Designing a nanobody against a FeoA-like protein

The target was the ferrous iron transporter FeoA-like domain-containing protein from Holophagaceae.

Target sequence: MSHVQARTLSDLQPGAEAIVTEILATGKIRHRLLEMGFIRGARIRVEKLAPMGDPMELVIKGYHLSLRREEGQCILVSEET

Starting nanobody, numbered sequentially rather than by an antibody scheme: EVQVVESGGGLVQPGGSLRLSCAASGFGSGDIISVMGWYRQAPGNQHERVAIINNLGYTSYPDSVKGRFTISRDNAKNTGYLQMNSLKSEDTAVYYCAAYPRGGRPLTYWGQGTQVTVSS

Modelled complex:
């Protein structure tokens, strides 16, 4: 199977860059993620992880934000090495 | 050694149902499969993702199977399932399970595939 990527934002390491491909959540969670800028094609860079890996700090569309691990597990990405 | 093994394929008439299983083994204690997915390939076609599920149970399906296929998983057993209902001849393909572990390594573990044939 060639390079099918099914990784979530929460699987990325600090310094990784990725493009949002899909949101798995529905309802209020989906609405919140869209309001935060997680739309298809959005470029994300992971800045750092808090101790325990939650929350994660990232940059999306030039904005810094904190995201809970469970929220990031709902965001599928295509990682750009 | 990590292994992913599909089962449950077979021959079924249009309108019928099948349930595929995906057993993932060889992961260490504490390893988490972040995402499990089902893909299919018919002769002459590219691979198509037909279902994906994260470890919290959120899912996604393409329009071609939405409402007919249901992915689920049992995290304690590292096993995934694909319930396929209202099968059509167009669903004929080899079905592959993919397991995507959480962590820094972008590894996907694939099974060898299970044939599903929908024919009168």
């Amino acid at each position: 199977m060639s390079h099918v990527q099914a990784r979530t934002l929460s699987d990325l390491q600090p310094g990784a860059e990725a493009i949002v491909t899909e949101i798995l959540a529905t309802g209020k969670i989906r609405h919140r993620l869209l309001e935060m800028g997680f739309i298809r094609g959005a470029r994300i860079r992971v800045e750092k992880l808090a101790p325990m890996g939650d929350p994660m700090e990232l940059v999306i569309k030039g904005y810094h934000l904190s995201l809970r691990r469970e929220e990031g597990q709902c965001i599928l990405v295509s990682e750009e090495t | 050694e990590v292994q992913v093994v599909e089962s449950g394929g077979g021959l079924v008439q249009p309108g019928g149902s099948l349930r595929l299983s995906c057993a993932a083994s060889g992961f260490g204690s504490g390893d988490i499969i972040s995402v499990m997915g089902w893909y299919r390939q018919a002769p002459g076609n590219q691979h198509e993702r037909v279902a994906i599920i994260n470890n919290l149970g959120y899912t996604s399906y393409p329009d071609s199977v939405k409402g007919r296929f249901t992915i689920s998983r049992d995290n304690a057993k590292n096993t995934g399932y694909l319930q396929m209902n209202s099968l059509k001849s167009e669903d004929t393909a080899v079905y592959y399970c993919a397991a995507y572990p959480r962590g820094g390594r972008p590894l996907t573990y694939w099974g060898q595939g299970t044939q599903v044939t929908v024919s009168s």

Every structure and outcome here reflects a computed view of the interface, and none was measured in a lab.

1. Applied to the starting nanobody, our first template, S34→Y/Y58→G was predicted to be highly detrimental to binding. In the template, S34 in CDR1 made a hydrogen bond to target D11, while Y58 in CDR2 lay against target L24, A25 and C74. The variant could not be placed reliably on the target, so we had no new contacts to inspect. Tyrosine may have been too long for the serine's job, and glycine left no side chain to cover a nonpolar patch, but the two effects could not be separated.

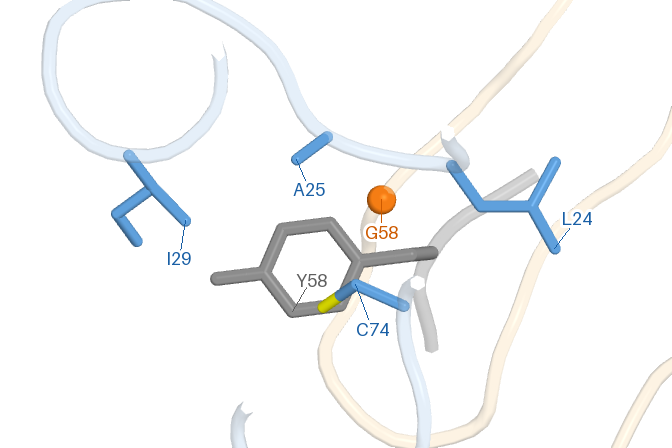
Binder change Y58→G near target L24, A25, I29 and C74, with the old side chain in gray, the new residue in orange and the target's residues in blue. These views use one predicted model apiece and draw its polar contacts as dashes; some don't hold up in repeat predictions, and the text doesn't count them.

2. With S34→Y/Y58→M, the template was expected to remain by far the better binder. Again, no dependable binding mode emerged. Methionine is hydrophobic and might in principle have suited target L24, A25 and C74, although it is flexible and lacks tyrosine's flat face. Because this variant also replaced the serine that bonded to target D11, it did not tell us whether methionine alone would have been tolerated.

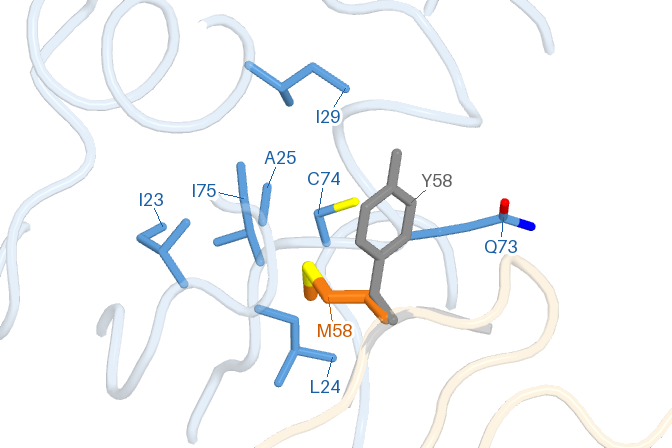
Binder change Y58→M, laid onto the template's pose, with target residues including L24, A25, I29 and C74.

3. Y58→D/R105→K versus the template: much weaker in predicted binding. R105 in CDR3 had only grazed target R7, and lysine preserved its charge. Aspartate at 58 was more drastic, putting a small, charged group where a ring had covered target L24, A25 and C74. Burying a charge against nonpolar surface is costly, so position 58 was the likelier cause, although the changes came together and the variant's placement was uncertain.

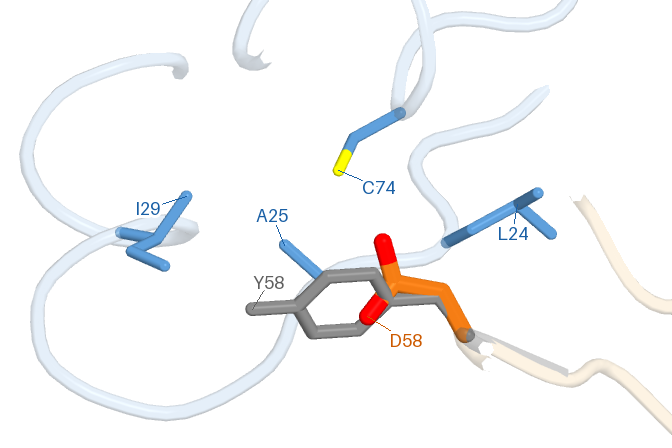
Binder change Y58→D, laid onto the template's pose, beside target L24, A25, I29 and C74.

4. Think of S34→G/N54→F as a large downgrade to modelled binding. N54 in CDR2 had done double duty, resting against target L24 and hydrogen bonding to the backbone of target Q73. A phenylalanine side chain could not make that bond, and glycine at 34 had no hydroxyl to offer target D11. The variant found no convincing fit, plausibly because it gave up polar anchors in both loops.

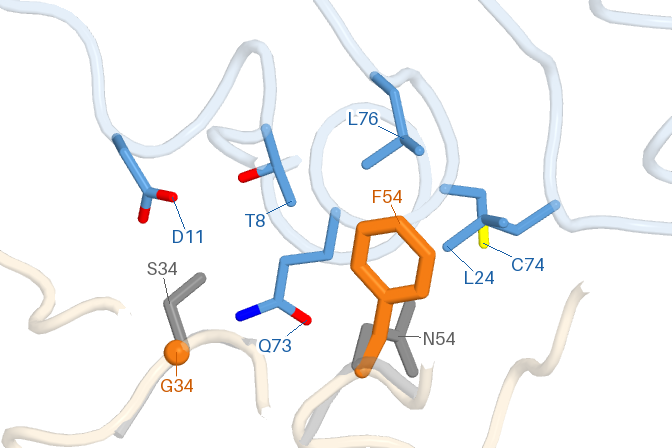
Binder changes S34→G/N54→F, laid onto the template's pose, with target T8, D11, L24, Q73, C74 and L76.

5. Applied to the same template, S34→H/N54→W was predicted to harm binding severely. Histidine and tryptophan can both form hydrogen bonds, but their rings need more room and hold their polar atoms in different places. The bonds to target D11 and the Q73 backbone may have depended on compact side chains. Without a trustworthy structure or a single change at either position, that remained an inference.

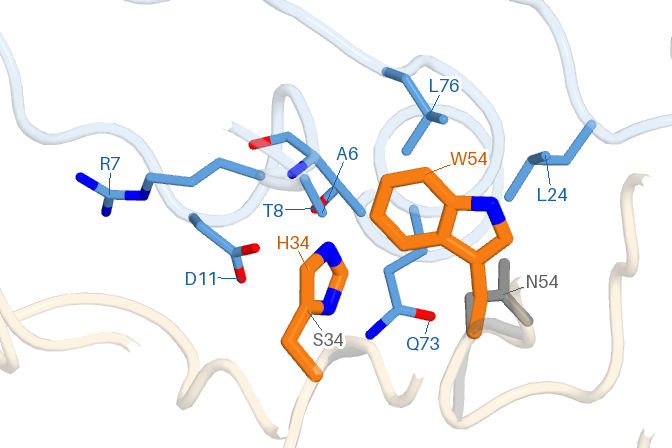
Binder changes S34→H/N54→W, laid onto the template's pose, with target residues including T8, D11, L24 and Q73.

6. With L56→H/Y100→I, the template stayed far ahead as the predicted binder. L56 in CDR2 had leaned on target E70 and Q73, and Y100 in CDR3 on target A6. The variant made the first position more polar and swapped the ring at the second for a shorter, branched side chain. Either could have spoiled the fit, and the variant's orientation was too uncertain to say which.

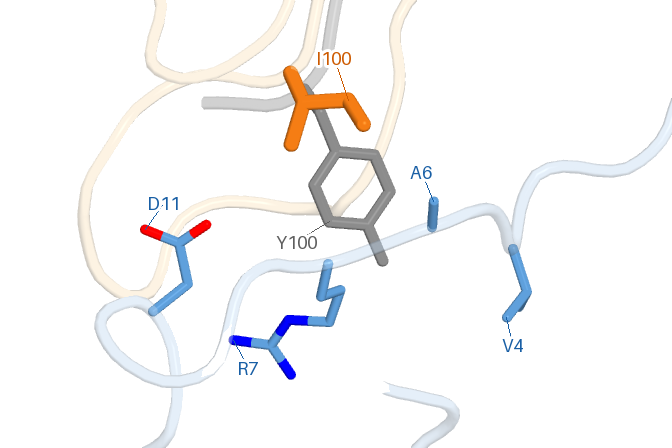
Binder change Y100→I with target V4, A6, R7 and D11.

7. Y100→G versus the template: far weaker in computed binding. This time there was only one change, and removing the side chain that met target A6 was enough to leave the complex unresolved. Nearby target V4 was covered by the binder's framework residues Y39 and W110. Y100 probably completed an aromatic surface for this stretch near the target's N-terminus.

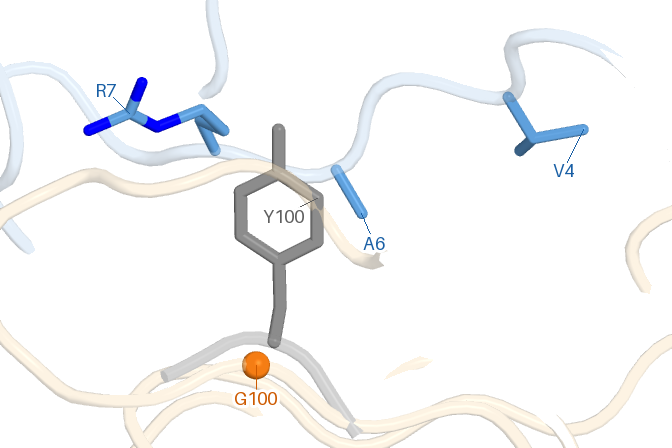
Binder change Y100→G, laid onto the template's pose, beside target V4, A6 and R7.

8. L56→N amounted to a large downgrade in predicted binding. You might expect an amide to suit polar neighbours such as target E70 and Q73, yet the variant had no reliable placement. Glutamate and glutamine also have nonpolar carbon stems, and leucine may have been resting on those along the target's helix. That reading also fitted the poor result when histidine occupied this position.

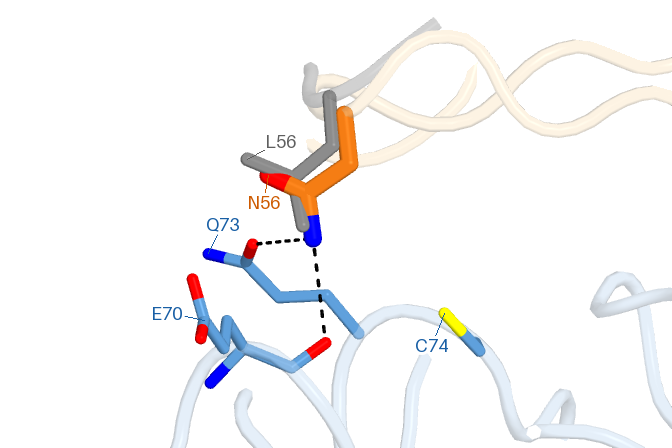
Binder change L56→N with target E70, Q73 and C74.

9. Applied to this binder, S60→L was predicted to be detrimental to binding, though less severely than the preceding changes. S60 in CDR2 had hydrogen bonded to target E22, which also formed a salt bridge with the binder's framework R49. No firm geometry emerged for the variant. Leucine could not supply the serine's bond, and it presumably made a poor neighbour for a charged group.

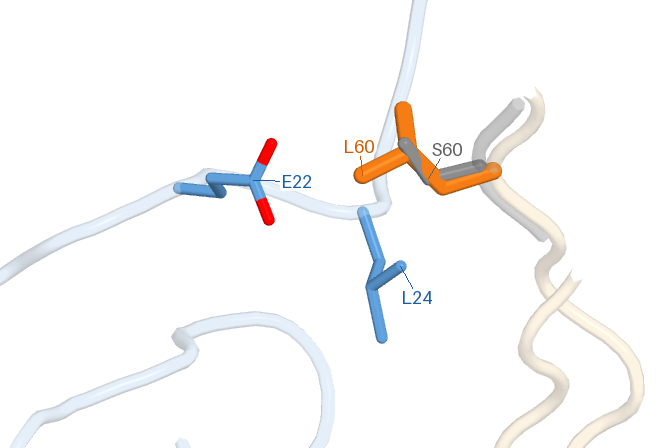
Binder change S60→L beside target E22 and L24.

10. With R102→Y, the template was still expected to be the better binder. R102 in CDR3 sat close to target R69, so removing its positive charge might have relieved a repulsion. Instead, the variant could not be positioned with confidence. Target D11 was also in the neighbourhood, and attraction to that acid may have outweighed the cost of the nearby arginine.

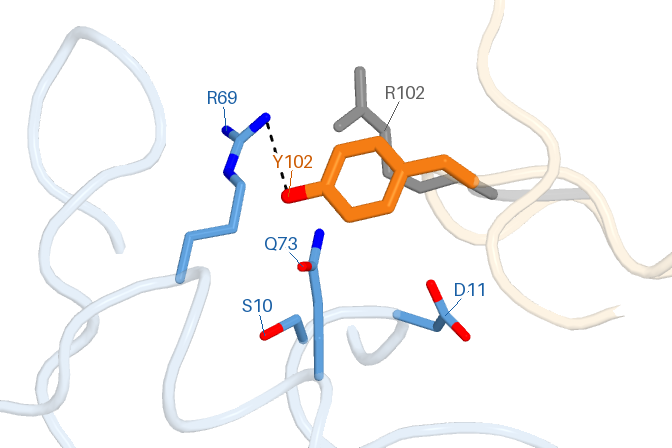
Binder change R102→Y with target S10, D11, R69 and Q73.

11. N55→R versus the template: stronger in predicted binding. N55 in CDR2 had made a hydrogen bond to target Q73, whereas arginine only brushed that residue, so the direct contacts did not explain the gain. One possibility was a longer-range attraction to acidic target residues such as E70. This variant became the template, and R55 was carried forward.

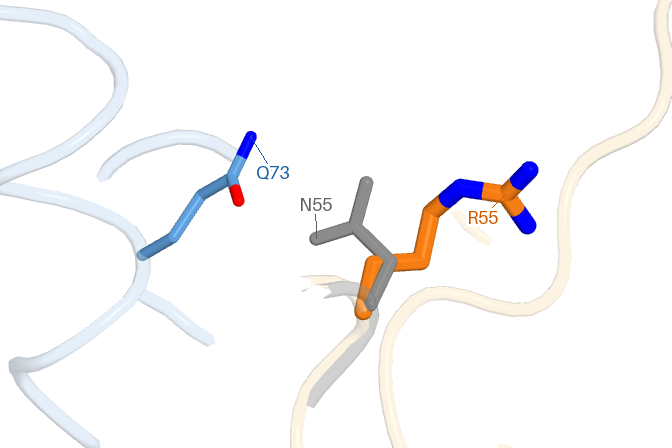
Binder change N55→R beside target Q73.

12. Think of P106→L, made on that new template, as a downgrade to modelled binding. P106 in CDR3 had no consistent contact with the target, and leucine reached target R7, so the variant gained a contact and still fared worse. Proline restricts the backbone, and in this template its effect on loop shape may have been worth more than the added packing. P106 stayed.

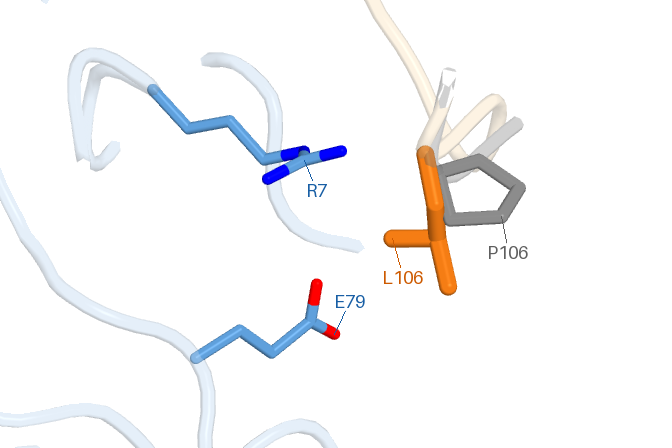
Binder change P106→L with target R7 and E79.

13. Applied to the template, V35→L was predicted to be beneficial for binding. Valine in CDR1 had only just reached target A6, T8 and L76. Leucine, longer by one carbon, settled against all of them and against target R7 as well. It seemed to fill a loose spot between the target's N-terminal loop and the strand carrying L76, without burying a polar group. L35 joined R55 in the template.

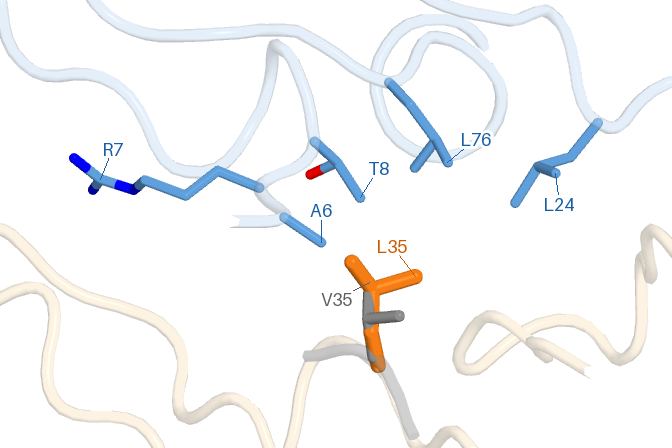
Binder change V35→L among target A6, R7, T8, L24 and L76.

14. With R55→L, the template was expected to remain the better binder. Both arginine and leucine made only glancing contact with target Q73, so once more the contacts offered no explanation. Arginine had now outperformed both a neutral polar residue and a hydrophobic one here. That suggested a benefit from its charge, and R55 was kept.

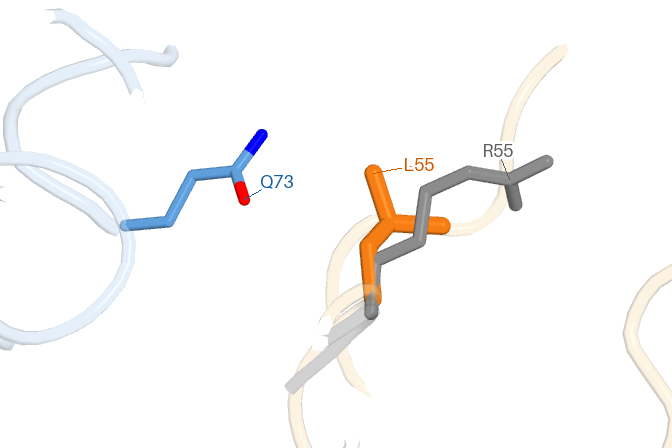
Binder change R55→L beside target Q73.

15. G104→P/T108→D versus the template: stronger in computed binding. In CDR3, G104 had skimmed target R7, and proline now rested on target Q13. T108 had lacked a steady partner, whereas aspartate hydrogen bonded to target H3 and Q5 and also lay against H3. Elsewhere, the binder's framework H47 gained contact with target S2, and binder Y100 both pressed against target V4 and hydrogen bonded to its backbone. Proline may have stiffened the loop while aspartate secured the target's N-terminal tail, but neither was tested alone. Both entered the template.

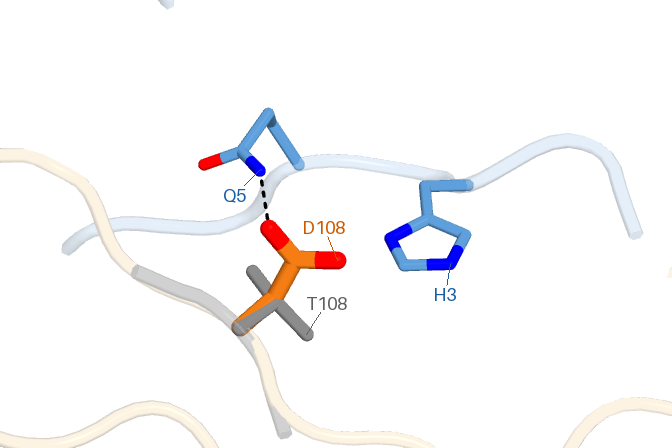
Binder change T108→D with target H3 and Q5.

16. P106→L, tried again on this updated template, came out as about neutral for predicted binding. By now the proline itself lay against target R7. Leucine kept that contact and added target Q5, while binder H47 shifted from target S2 to V4 and binder D108 lost its packing against target H3. The gains and losses appeared to cancel, and the template was retained. A change that had hurt earlier was tolerated here, so its effect depended on the rest of the design.

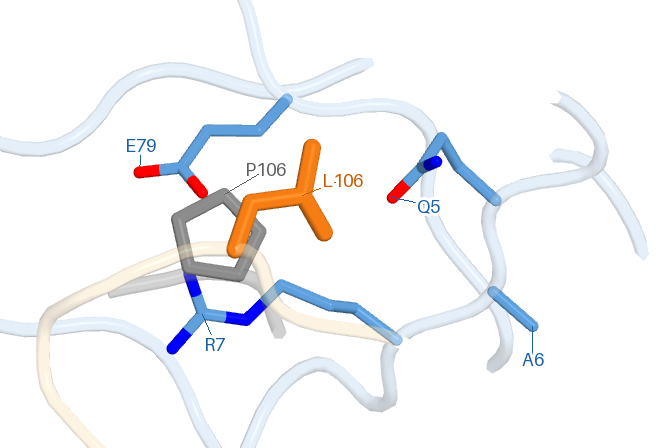
Binder change P106→L with target Q5, A6, R7 and E79.

The best design overall was variant 15, which carried V35→L/N55→R/G104→P/T108→D. It was predicted to bind far better than the starting nanobody, and its interface was modelled with confidence.

Final sequence: EVQVVESGGGLVQPGGSLRLSCAASGFGSGDIISLMGWYRQAPGNQHERVAIINRLGYTSYPDSVKGRFTISRDNAKNTGYLQMNSLKSEDTAVYYCAAYPRGPRPLDYWGQGTQVTVSS

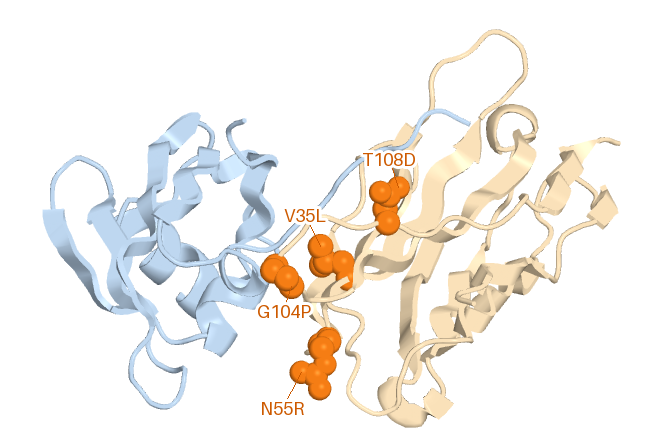
The whole final complex, with the target in pale blue, the binder in pale orange and the side chains that differ from the start as orange spheres.

So what did this target want from a binder? Along its N-terminal stretch, the predictions favored close packing supported by hydrogen bonds. That meant a leucine at binder position 35 against target A6, R7, T8 and L76, and a tyrosine at 100 along target V4 to A6, with framework Y39 and W110 also covering V4. They favored binder P104 and D108 as a pair, the proline meeting target Q13 and the aspartate bonding to target H3 and Q5.

Around CDR2, the predictions favored a hydrophobic L56 against target E70 and Q73, a small hydrogen-bonding S60 beside the salt bridge from binder R49 to target E22, and arginine at 55 despite its slight contact. They also favored keeping R102 in CDR3, which formed a salt bridge with target D11 in the final model even with target R69 nearby. The evidence for an aromatic Y58 on the target's L24 patch, and for compact, polar S34 and N54, came only from paired changes, but all of it pointed toward keeping them.

The changes to avoid, by these predictions, were stripping away the binder's aromatic side chains, making position 56 polar, replacing small hydrogen-bonding residues with bulky ones, and removing the positive charge at 55 or 102.